# A nanobody against an Aureispira HTH merR-type domain

The target, an HTH merR-type domain-containing protein from Aureispira: MSTLHQLAIGLSVSEKTLHAWNKSFKLTPTLNVEGHLVYTPSEKDLLLQIHHLIKERGFTIAGAKKELKKGPLDEKKKETIQKWREIQQFLVQLKDSID

The starting nanobody, numbered sequentially like the target: DVQLVESGGGLVQAGGSLRVSCAASGRSVSDYDIGWFRQAPGKEREFVAAIYRDGGSTYYADSVKGRFTISRDSAKNTVYLQMNSLKPEDTAVYYCAAIDPDKAGYVSRPSNYNYWGQGTQVTVSS

Predicted starting complex, target first:
């Protein structure tokens, strides 16, 4: 999907940094037929989160690992509940305006 | 377990450059996230820069970005802070410090650092 070289450019980090993050965060990119390391879309999303936590938030490595364990599922669940609340409020408002 | 000794401080004119060193012993400096802090008289210790154990990623305070560079030489077991374009407000005692690898938190927080050097004085004259 995306090569290590492409991600290094996109994240403005060295390839050495990405190799170190593979080790620290236990990412296992695979070799493509040309011999380049490639990341899946889910691994790319994880690298974006790691980049944010380290380079923008200044977490320790252990702190970044803790933040990643919080998981996007809890955030998606919260968004889904809020979207349902917004739909319900809209339907109530529409019903009131007809009457 | 790790002992840290700073050196290289001194008097330098504004606009000048200075490199301070943090020599580690007892343990490899590469096993730790390493930070530089500074403390001017009457002020709290202020975060300057950090270098991560994860291949040398770096993080800087806004006040020093573009002027200071943190680096590591694992063969010499030493971390460096190269300070360029020095200003009188950079005058302080500079401390290096290390975080245990299992410590979760921010590299900018002094309370997260387990080991501290004794400091080296940097004085920038106008």
């Amino acid at each position: 999907m995306s090569t290590l070289h492409q991600l290094a450019i996109g994240l403005s980090v060295s390839e050495k940094t990405l190799h170190a993050w593979n080790k620290s965060f236990k990412l296992t990119p695979t070799l493509n037929v040309e011999g380049h390391l490639v990341y899946t879309p889910s691994e790319k999303d994880l690298l974006l989160q790691i980049h944010h936590l380290i380079k923008e938030r200044g977490f320790t490595i252990a702190g970044a690992k803790k933040e990643l364990k919080k998981g996007p599922l809890d955030e998606k669940k919260k968004e889904t509940i809020q979207k349902w609340r917004e739909i319900q409020q809209f339907l109530v408002q529409l019903k009131d305006s007809i009457d | 377990d790790v002992q840290l000794v700073e050196s290289g401080g001194g008097l330098v004119q504004a606009g000048g450059s200075l490199r301070v060193s943090c020599a580690a012993s007892g343990r490899s400096v590469s096993d730790y996230d390493i930070g530089w802090f500074r403390q001017a008289p009457g002020k709290e210790r202020e975060f300057v820069a950090a270098i991560y154990r994860d291949g040398g990623s770096t993080y800087y305070a806004d006040s020093v970005k573009g002027r200071f560079t943190i680096s590591r030489d694992s063969a010499k077991n030493t971390v460096y802070l190269q300070m360029n374009s020095l200003k009188p407000e950079d005058t302080a005692v500079y401390y290096c410090a290390a975080i245990d690898p299992d410590k979760a938190g921010y590299v900018s927080r002094p309370s997260n650092y387990n080991y501290w050097g004794q400091g080296t004085q940097v004085t920038v004259s106008s």

All structures and outcomes here come from computational prediction of the binding interface, not from measurement.

## 1. Tyr59Asp

Tyr59, in the nanobody's CDR2 loop, rests against the target's Lys55, Arg57 and Gly58. With aspartate there, predicted affinity is far lower, and no reliable complex emerges. A carboxylate might seem suited to these basic neighbors, but it probably cannot replace the ring's broad surface.

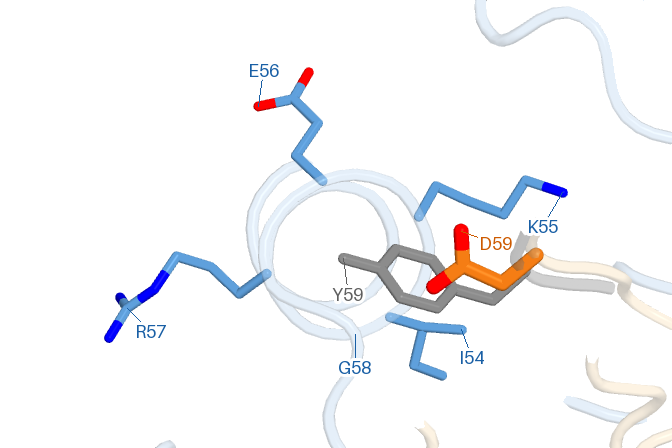
Tyr59Asp beside target residues Ile54 to Gly58, with the old side chain gray, the new one orange and the target blue. Dashes in these pictures mark polar contacts in a single prediction; some don't hold up in repeat predictions, and the text doesn't count them.

## 2. Gly105Tyr

Gly105, in CDR3, hydrogen-bonds through its backbone to the target's Thr60. The tyrosine variant is predicted to bind more weakly. It keeps the backbone pairing, reaches the target's Phe59, Gly63 and Lys66, and bonds to Glu67. However, the binder's Arg53 loses target Ile61 and its Asp54 leaves target Trp21, suggesting that the added bulk shifts the whole fit.

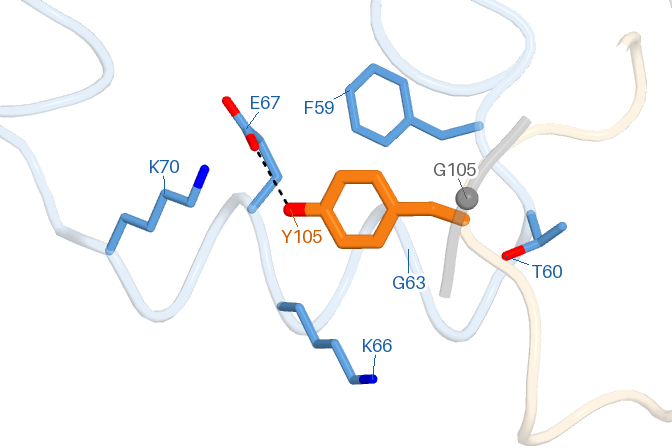
Gly105Tyr with the target's Phe59, Thr60, Gly63, Lys66 and Glu67.

## 3. Asp54Glu

Asp54 of CDR2 hydrogen-bonds to the target's Trp21 and lies against both it and Ile61. Lengthening it improves predicted binding, and this variant becomes the incumbent, the best design so far. Glu54 bonds to target Ser24 instead, the binder's Gly55 backbone finds target Thr17, and its Arg53 leaves target Ile61. The loop may settle more comfortably, though these exchanges do not clearly explain the gain.

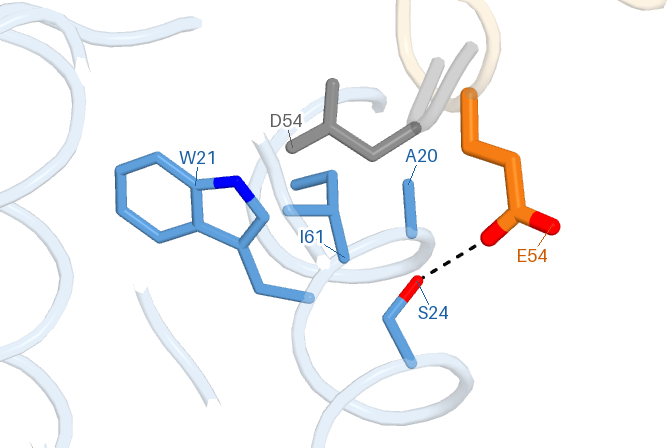
Asp54Glu with the target's Ala20, Trp21, Ser24 and Ile61.

## 4. Gly56Pro/Tyr59Val/Gly105Tyr

In the binder, Gly56 has no lasting contact, Tyr59 covers target residues Lys55 to Gly58, and Gly105 pairs with target Thr60. Computed binding drops sharply, leaving no dependable pose. Proline restricts the backbone, valine removes a ring, and Tyr105 was already unfavorable alone, but their shares cannot be separated.

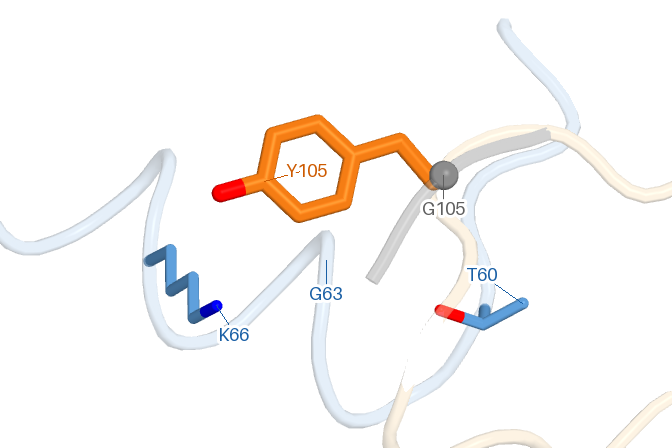
Gly105Tyr with the target's Thr60, Gly63 and Lys66.

## 5. Tyr52Leu

Tyr52 of CDR2 nestles among the target's Ile54, Phe59, Thr60 and Ile61 and hydrogen-bonds to the Phe59 backbone. Leucine is predicted to be very harmful. It still meets the isoleucines but loses the rest, so hydrophobicity alone seems insufficient. The site probably needs the ring's reach, its hydroxyl, or both.

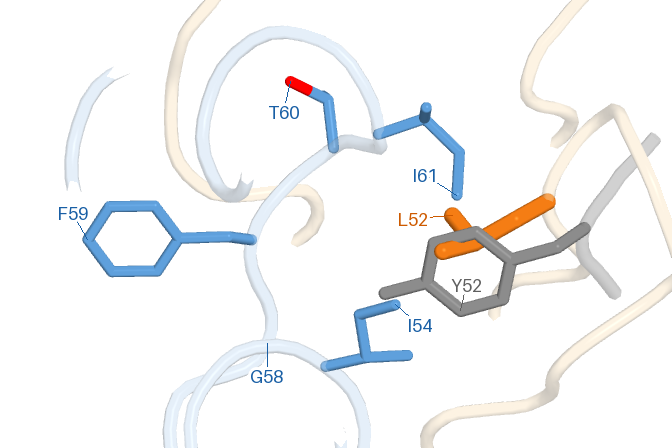
Tyr52Leu with the target's Ile54, Gly58, Phe59, Thr60 and Ile61.

## 6. Gly56Asp/Ser57Ala/Tyr106Phe

The binder's Gly56 makes no stable contact, and Ser57 only grazes the target's Thr17, Trp21, Ile54 and Lys55. In CDR3, Tyr106 leans on target Arg57 and Phe59, hydrogen-bonding to the arginine. Predicted affinity is higher, and all three mutations enter the incumbent.

Asp56 bonds to the target's Ser14 and Thr17, and the Ala57 backbone also engages Thr17, while Gly55 lets go of it. Phe106 keeps the ring contacts without the hydroxyl. No single mutation can be credited from this comparison.

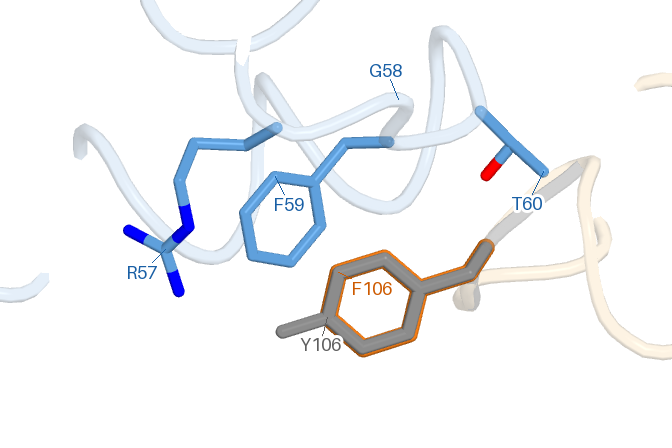
Tyr106Phe with target residues Arg57 to Thr60.

## 7. Gly55Asp

Gly55 of CDR2 skims the target's Lys16, Thr17 and Ala20. Computed binding goes down with aspartate. The new side chain meets Ala20, but the backbones of the binder's Asp56 and Ala57 lose their bonds to Thr17. Glycine may permit a turn that aspartate distorts.

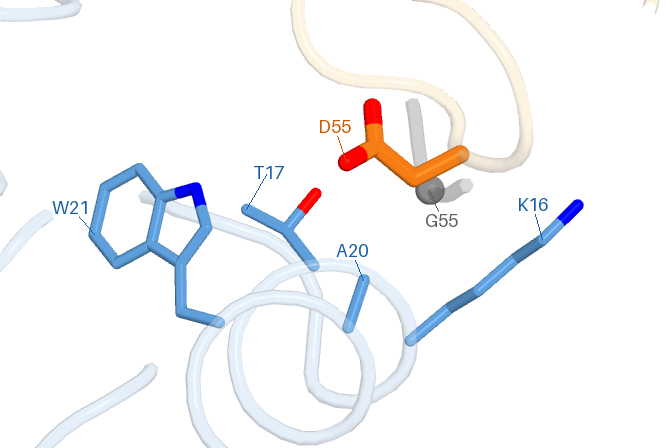
Gly55Asp with the target's Lys16, Thr17, Ala20 and Trp21.

## 8. Pro101Val

Pro101 of CDR3 only brushes the target's Ala62. The valine variant is predicted to bind more tightly and becomes the incumbent. Val101 has no persistent contact itself, but neighboring Asp102 now lies against target Ile61 and Ala62 and bonds to the Ala62 backbone. The binder's Ala104 gives up Ala62, and its Phe106 leaves target Arg57. Removing proline's constraint plausibly lets the loop rearrange.

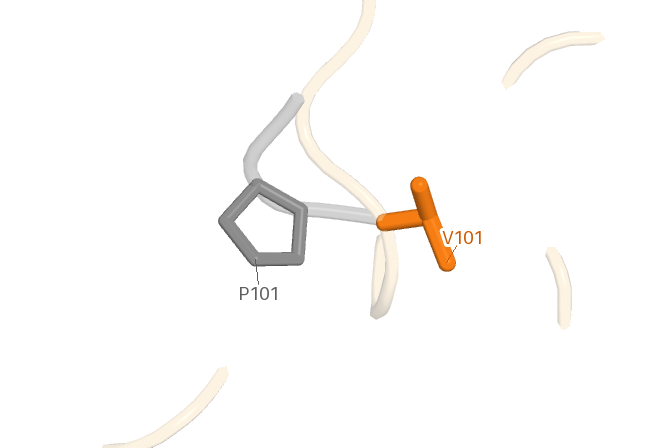
Pro101Val, with no target residue near enough to be drawn.

## 9. Phe106Leu

The binder's Phe106 now rests on the target's Phe59 alone. With leucine, predicted binding is essentially unchanged, and the incumbent stays. Leu106 keeps the same partner, so this contact apparently needs no aromatic ring.

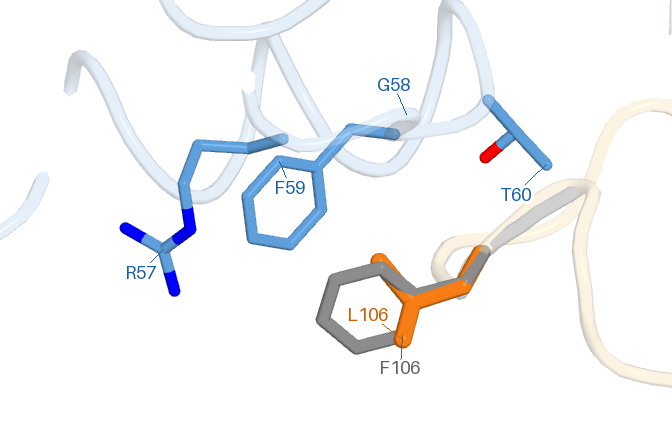
Phe106Leu with target residues Arg57 to Thr60.

## 10. Ala57Phe/Thr58Ala/Asn112Asp

In CDR2, Ala57 bonds through its backbone to target Thr17, and Thr58 uses backbone and side chain to hold target Lys55. Asn112 of CDR3 has no regular partner. The variant is predicted to bind much more weakly.

Phe57 reaches the target's Val13, Thr17, Ile54 and Lys55, but the hydrogen bonds from positions 57 and 58 disappear, as does Asp102's bond to target Ala62. Asp112 remains unengaged. New nonpolar contact seems not to repay these losses, though the responsible mutation is unknown.

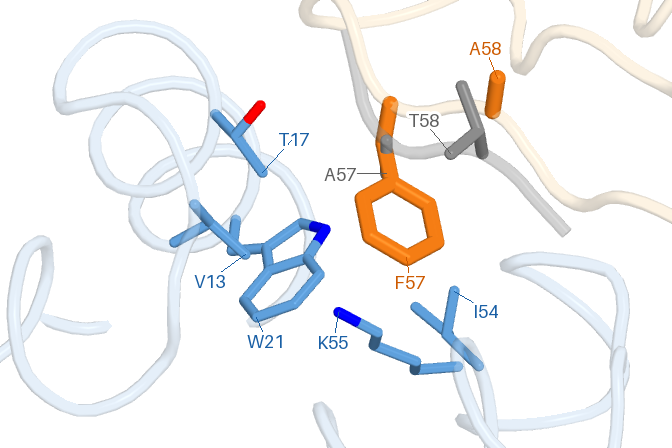
Ala57Phe/Thr58Ala with the target's Val13, Thr17, Trp21, Ile54 and Lys55.

## 11. Tyr52Phe/Gly105Met/Phe106Ser

The binder's Tyr52 and Phe106 both touch target Phe59, Tyr52 also bonding to its backbone, while Gly105 pairs with target Thr60. Predicted binding is greatly reduced. Phe52 cannot make the hydroxyl bond, and Ser106 trades Phe59 for a bond to the target's Gly58 backbone. Met105 reaches target Phe59, Gly63 and Lys66, while the binder's Asp102 loses its contacts. Any of these could contribute.

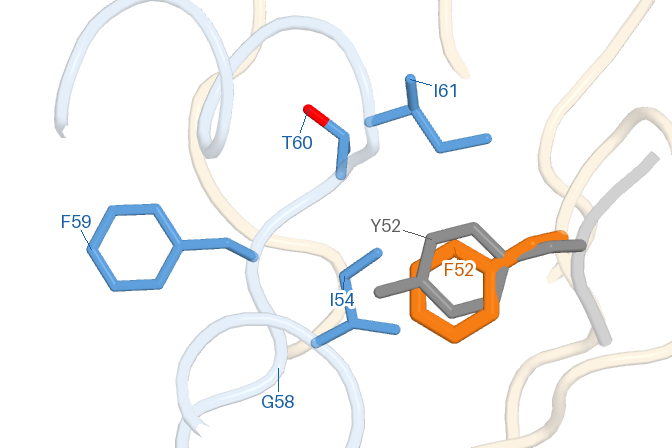
Tyr52Phe with the target's Ile54, Gly58, Phe59, Thr60 and Ile61.

## 12. Ala57Asn/Gly105Ala/Val107Arg

The binder's Ala57 and Gly105 bond to target Thr17 and Thr60, respectively. Val107 of CDR3 pairs backbones with target Gly58 and sits against Gly58 and Thr60. The combination is predicted to be severely harmful and yields no trustworthy complex. Crowding of the closely paired backbones is plausible, but without a pose it remains a guess.

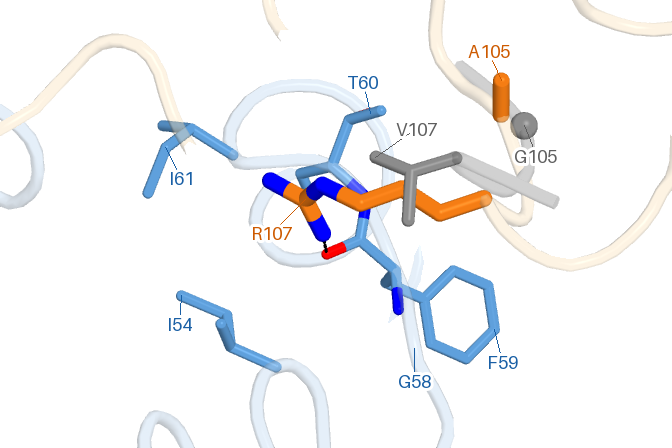
Gly105Ala/Val107Arg with the target's Ile54 and Gly58 to Ile61.

## 13. Asp56Gly

Asp56 of CDR2 hydrogen-bonds to the target's Ser14 and Thr17. Restoring glycine leaves computed binding about level, so the incumbent keeps aspartate. Positions 56 and 57 lose their bonds, but the binder's Gly55 backbone recovers Thr17. The loop appears to have comparable alternatives, which suggests that the gain in variant 6 owed more to Ser57Ala or Tyr106Phe.

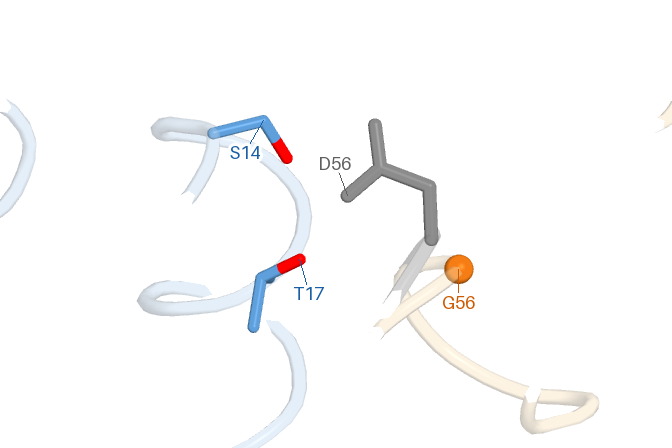
Asp56Gly with the target's Ser14 and Thr17.

## 14. Tyr59His

The binder's Tyr59 spans target residues Lys55 to Gly58. Histidine is predicted to be harmless but no improvement, and tyrosine stays. His59 touches Gly58 and bonds to the Lys55 backbone, while the binder's Thr58 loses its backbone bond to that lysine. A smaller, polar ring can evidently serve where aspartate could not.

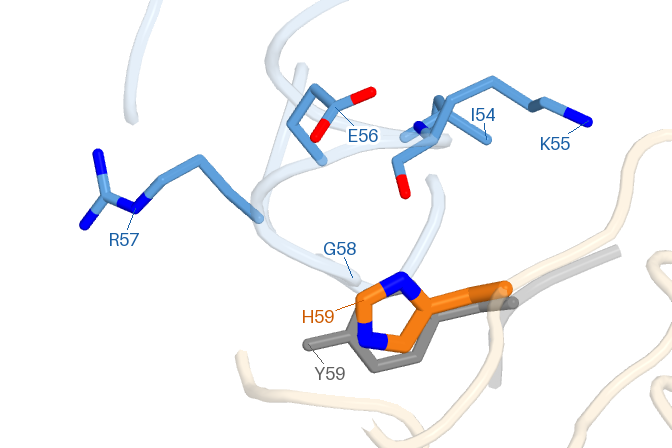
Tyr59His with target residues Ile54 to Gly58.

## 15. Tyr52Phe/Tyr59Trp/Asp102Gln

The binder's Tyr52 bonds to the backbone of target Phe59, Tyr59 covers target Lys55 to Gly58, and Asp102 holds target Ile61 and Ala62. Predicted affinity falls steeply. Trp59 preserves its predecessor's contacts, but Phe52 loses Phe59 and Gln102 merely grazes Ala62. The binder's Arg53 also approaches the like-charged target Lys65. Lost backbone bonds and repulsion are plausible causes, none tested alone.

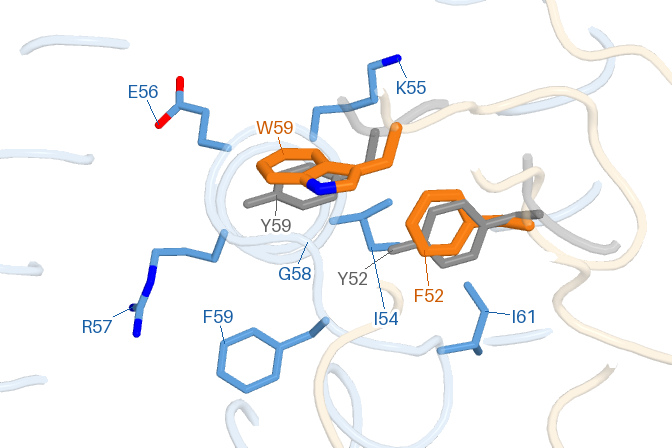
Tyr52Phe/Tyr59Trp with the target's Ile54 to Phe59 and Ile61.

## 16. Gly105Phe

Gly105 of CDR3 hydrogen-bonds to the target's Thr60. With phenylalanine, predicted binding is reduced. Phe105 retains the backbone pairing and reaches target Gly63 and Lys66, but the binder's Asp102 comes away from target Ile61 and Ala62, as it did in the variant containing Met105. As with tyrosine, bulk here seems to gain local contact at the expense of contacts elsewhere.

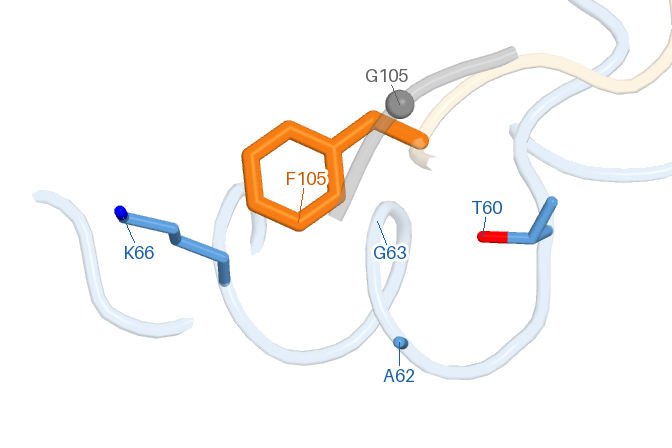
Gly105Phe with the target's Thr60, Ala62, Gly63 and Lys66.

## 17. Glu54Leu

In the incumbent, Glu54 of CDR2 makes only glancing contact with the target's Ala20, Lys23 and Ser24. Leucine makes no appreciable difference to predicted affinity and is not adopted. It is similarly loose beside target Lys16, Ala20 and Ser24. The earlier gain may therefore reflect removing aspartate more than adding glutamate.

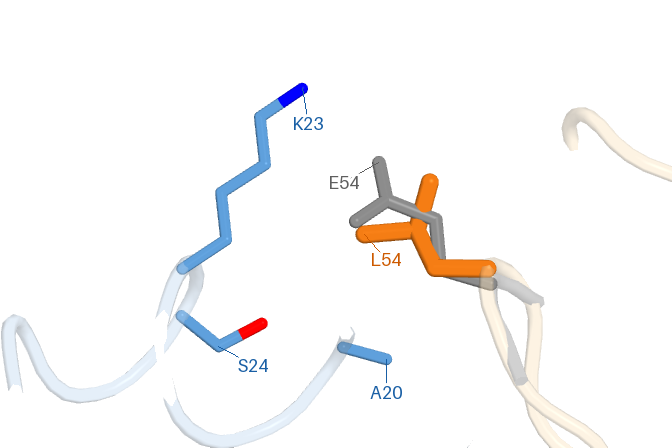
Glu54Leu with the target's Ala20, Lys23 and Ser24.

## 18. Tyr52Leu/Asp102Tyr/Phe106Asp

The binder's Tyr52 meets target Ile54, Phe59 and Ile61, Asp102 meets Ile61 and Ala62, and Phe106 meets Phe59. Computed binding goes far down, and no convincing pose is found. Tyr52Leu was very unfavorable alone and could account for this, so little can be concluded about the other mutations.

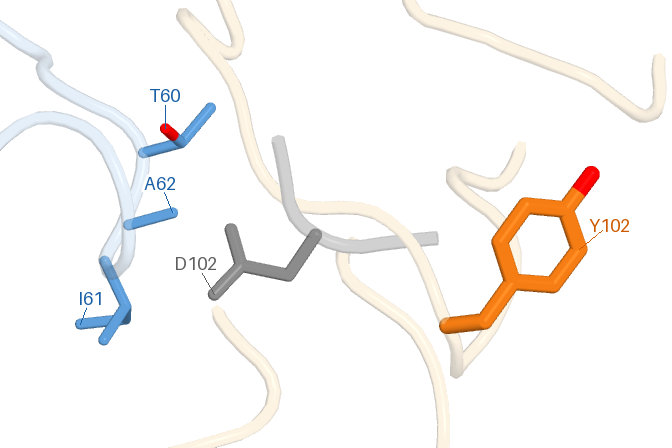
Asp102Tyr, laid onto the incumbent's pose, with the target's Thr60, Ile61 and Ala62.

## 19. Phe106Val

Phe106 of CDR3 lies against the target's Phe59. The valine variant is predicted to bind about as tightly, leaving the incumbent in place. Val106 touches both Phe59 and target Gly58. As with leucine, a modest nonpolar side chain seems sufficient.

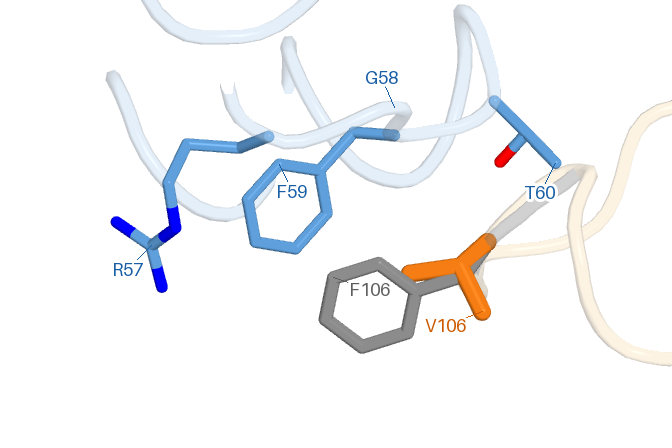
Phe106Val with target residues Arg57 to Thr60.

## The resulting design

The best design overall is variant 8, which carries Asp54Glu/Gly56Asp/Ser57Ala/Pro101Val/Tyr106Phe. It is predicted to bind far more tightly than the starting nanobody, with a confidently modelled interface, although its framework residue Arg72 sits near the like-charged target Lys16.

Its sequence: DVQLVESGGGLVQAGGSLRVSCAASGRSVSDYDIGWFRQAPGKEREFVAAIYREGDATYYADSVKGRFTISRDSAKNTVYLQMNSLKPEDTAVYYCAAIDVDKAGFVSRPSNYNYWGQGTQVTVSS

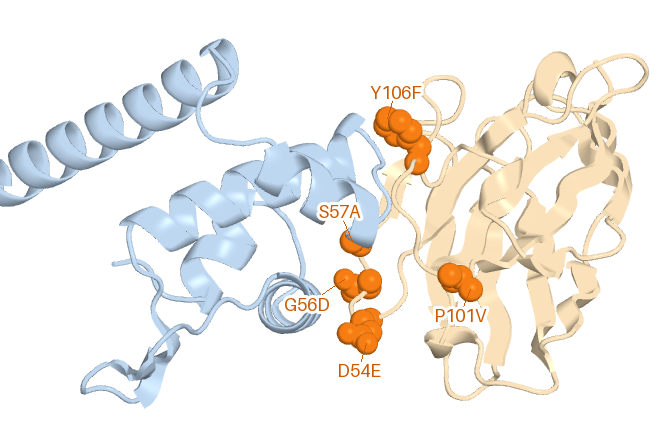
The final complex, with the target pale blue, the binder pale orange and the side chains that differ from the start as orange spheres.

## What the predictions favor

The interface centers on the target's Gly58–Thr60 loop and its flanking helices. The binder grips the loop largely through backbone hydrogen bonds, from Lys103 and Gly105 to target Thr60 and from Val107 to target Gly58. The predictions favor glycine at binder position 105, where aromatic rings add contacts yet lower computed binding.

Binder position 52 favors tyrosine, which fits among target Ile54, Phe59 and Ile61 and bonds to the Phe59 backbone. Position 59 favors a ring, tyrosine or histidine, near target Lys55 to Gly58. Position 106 accepts phenylalanine, leucine or valine against target Phe59. Valine is preferred to proline at 101, probably because it lets Asp102 reach target Ile61 and Ala62.

At the binder's CDR2 tip, the predictions favor Gly55 and tolerate glutamate or leucine at 54 and aspartate or glycine at 56. Ala57 and Thr58, bonded to target Thr17 and Lys55, are prudent to keep, though neither was changed alone. The clearest things to avoid are leucine at 52, aspartate at 55 or 59, and bulk at 105.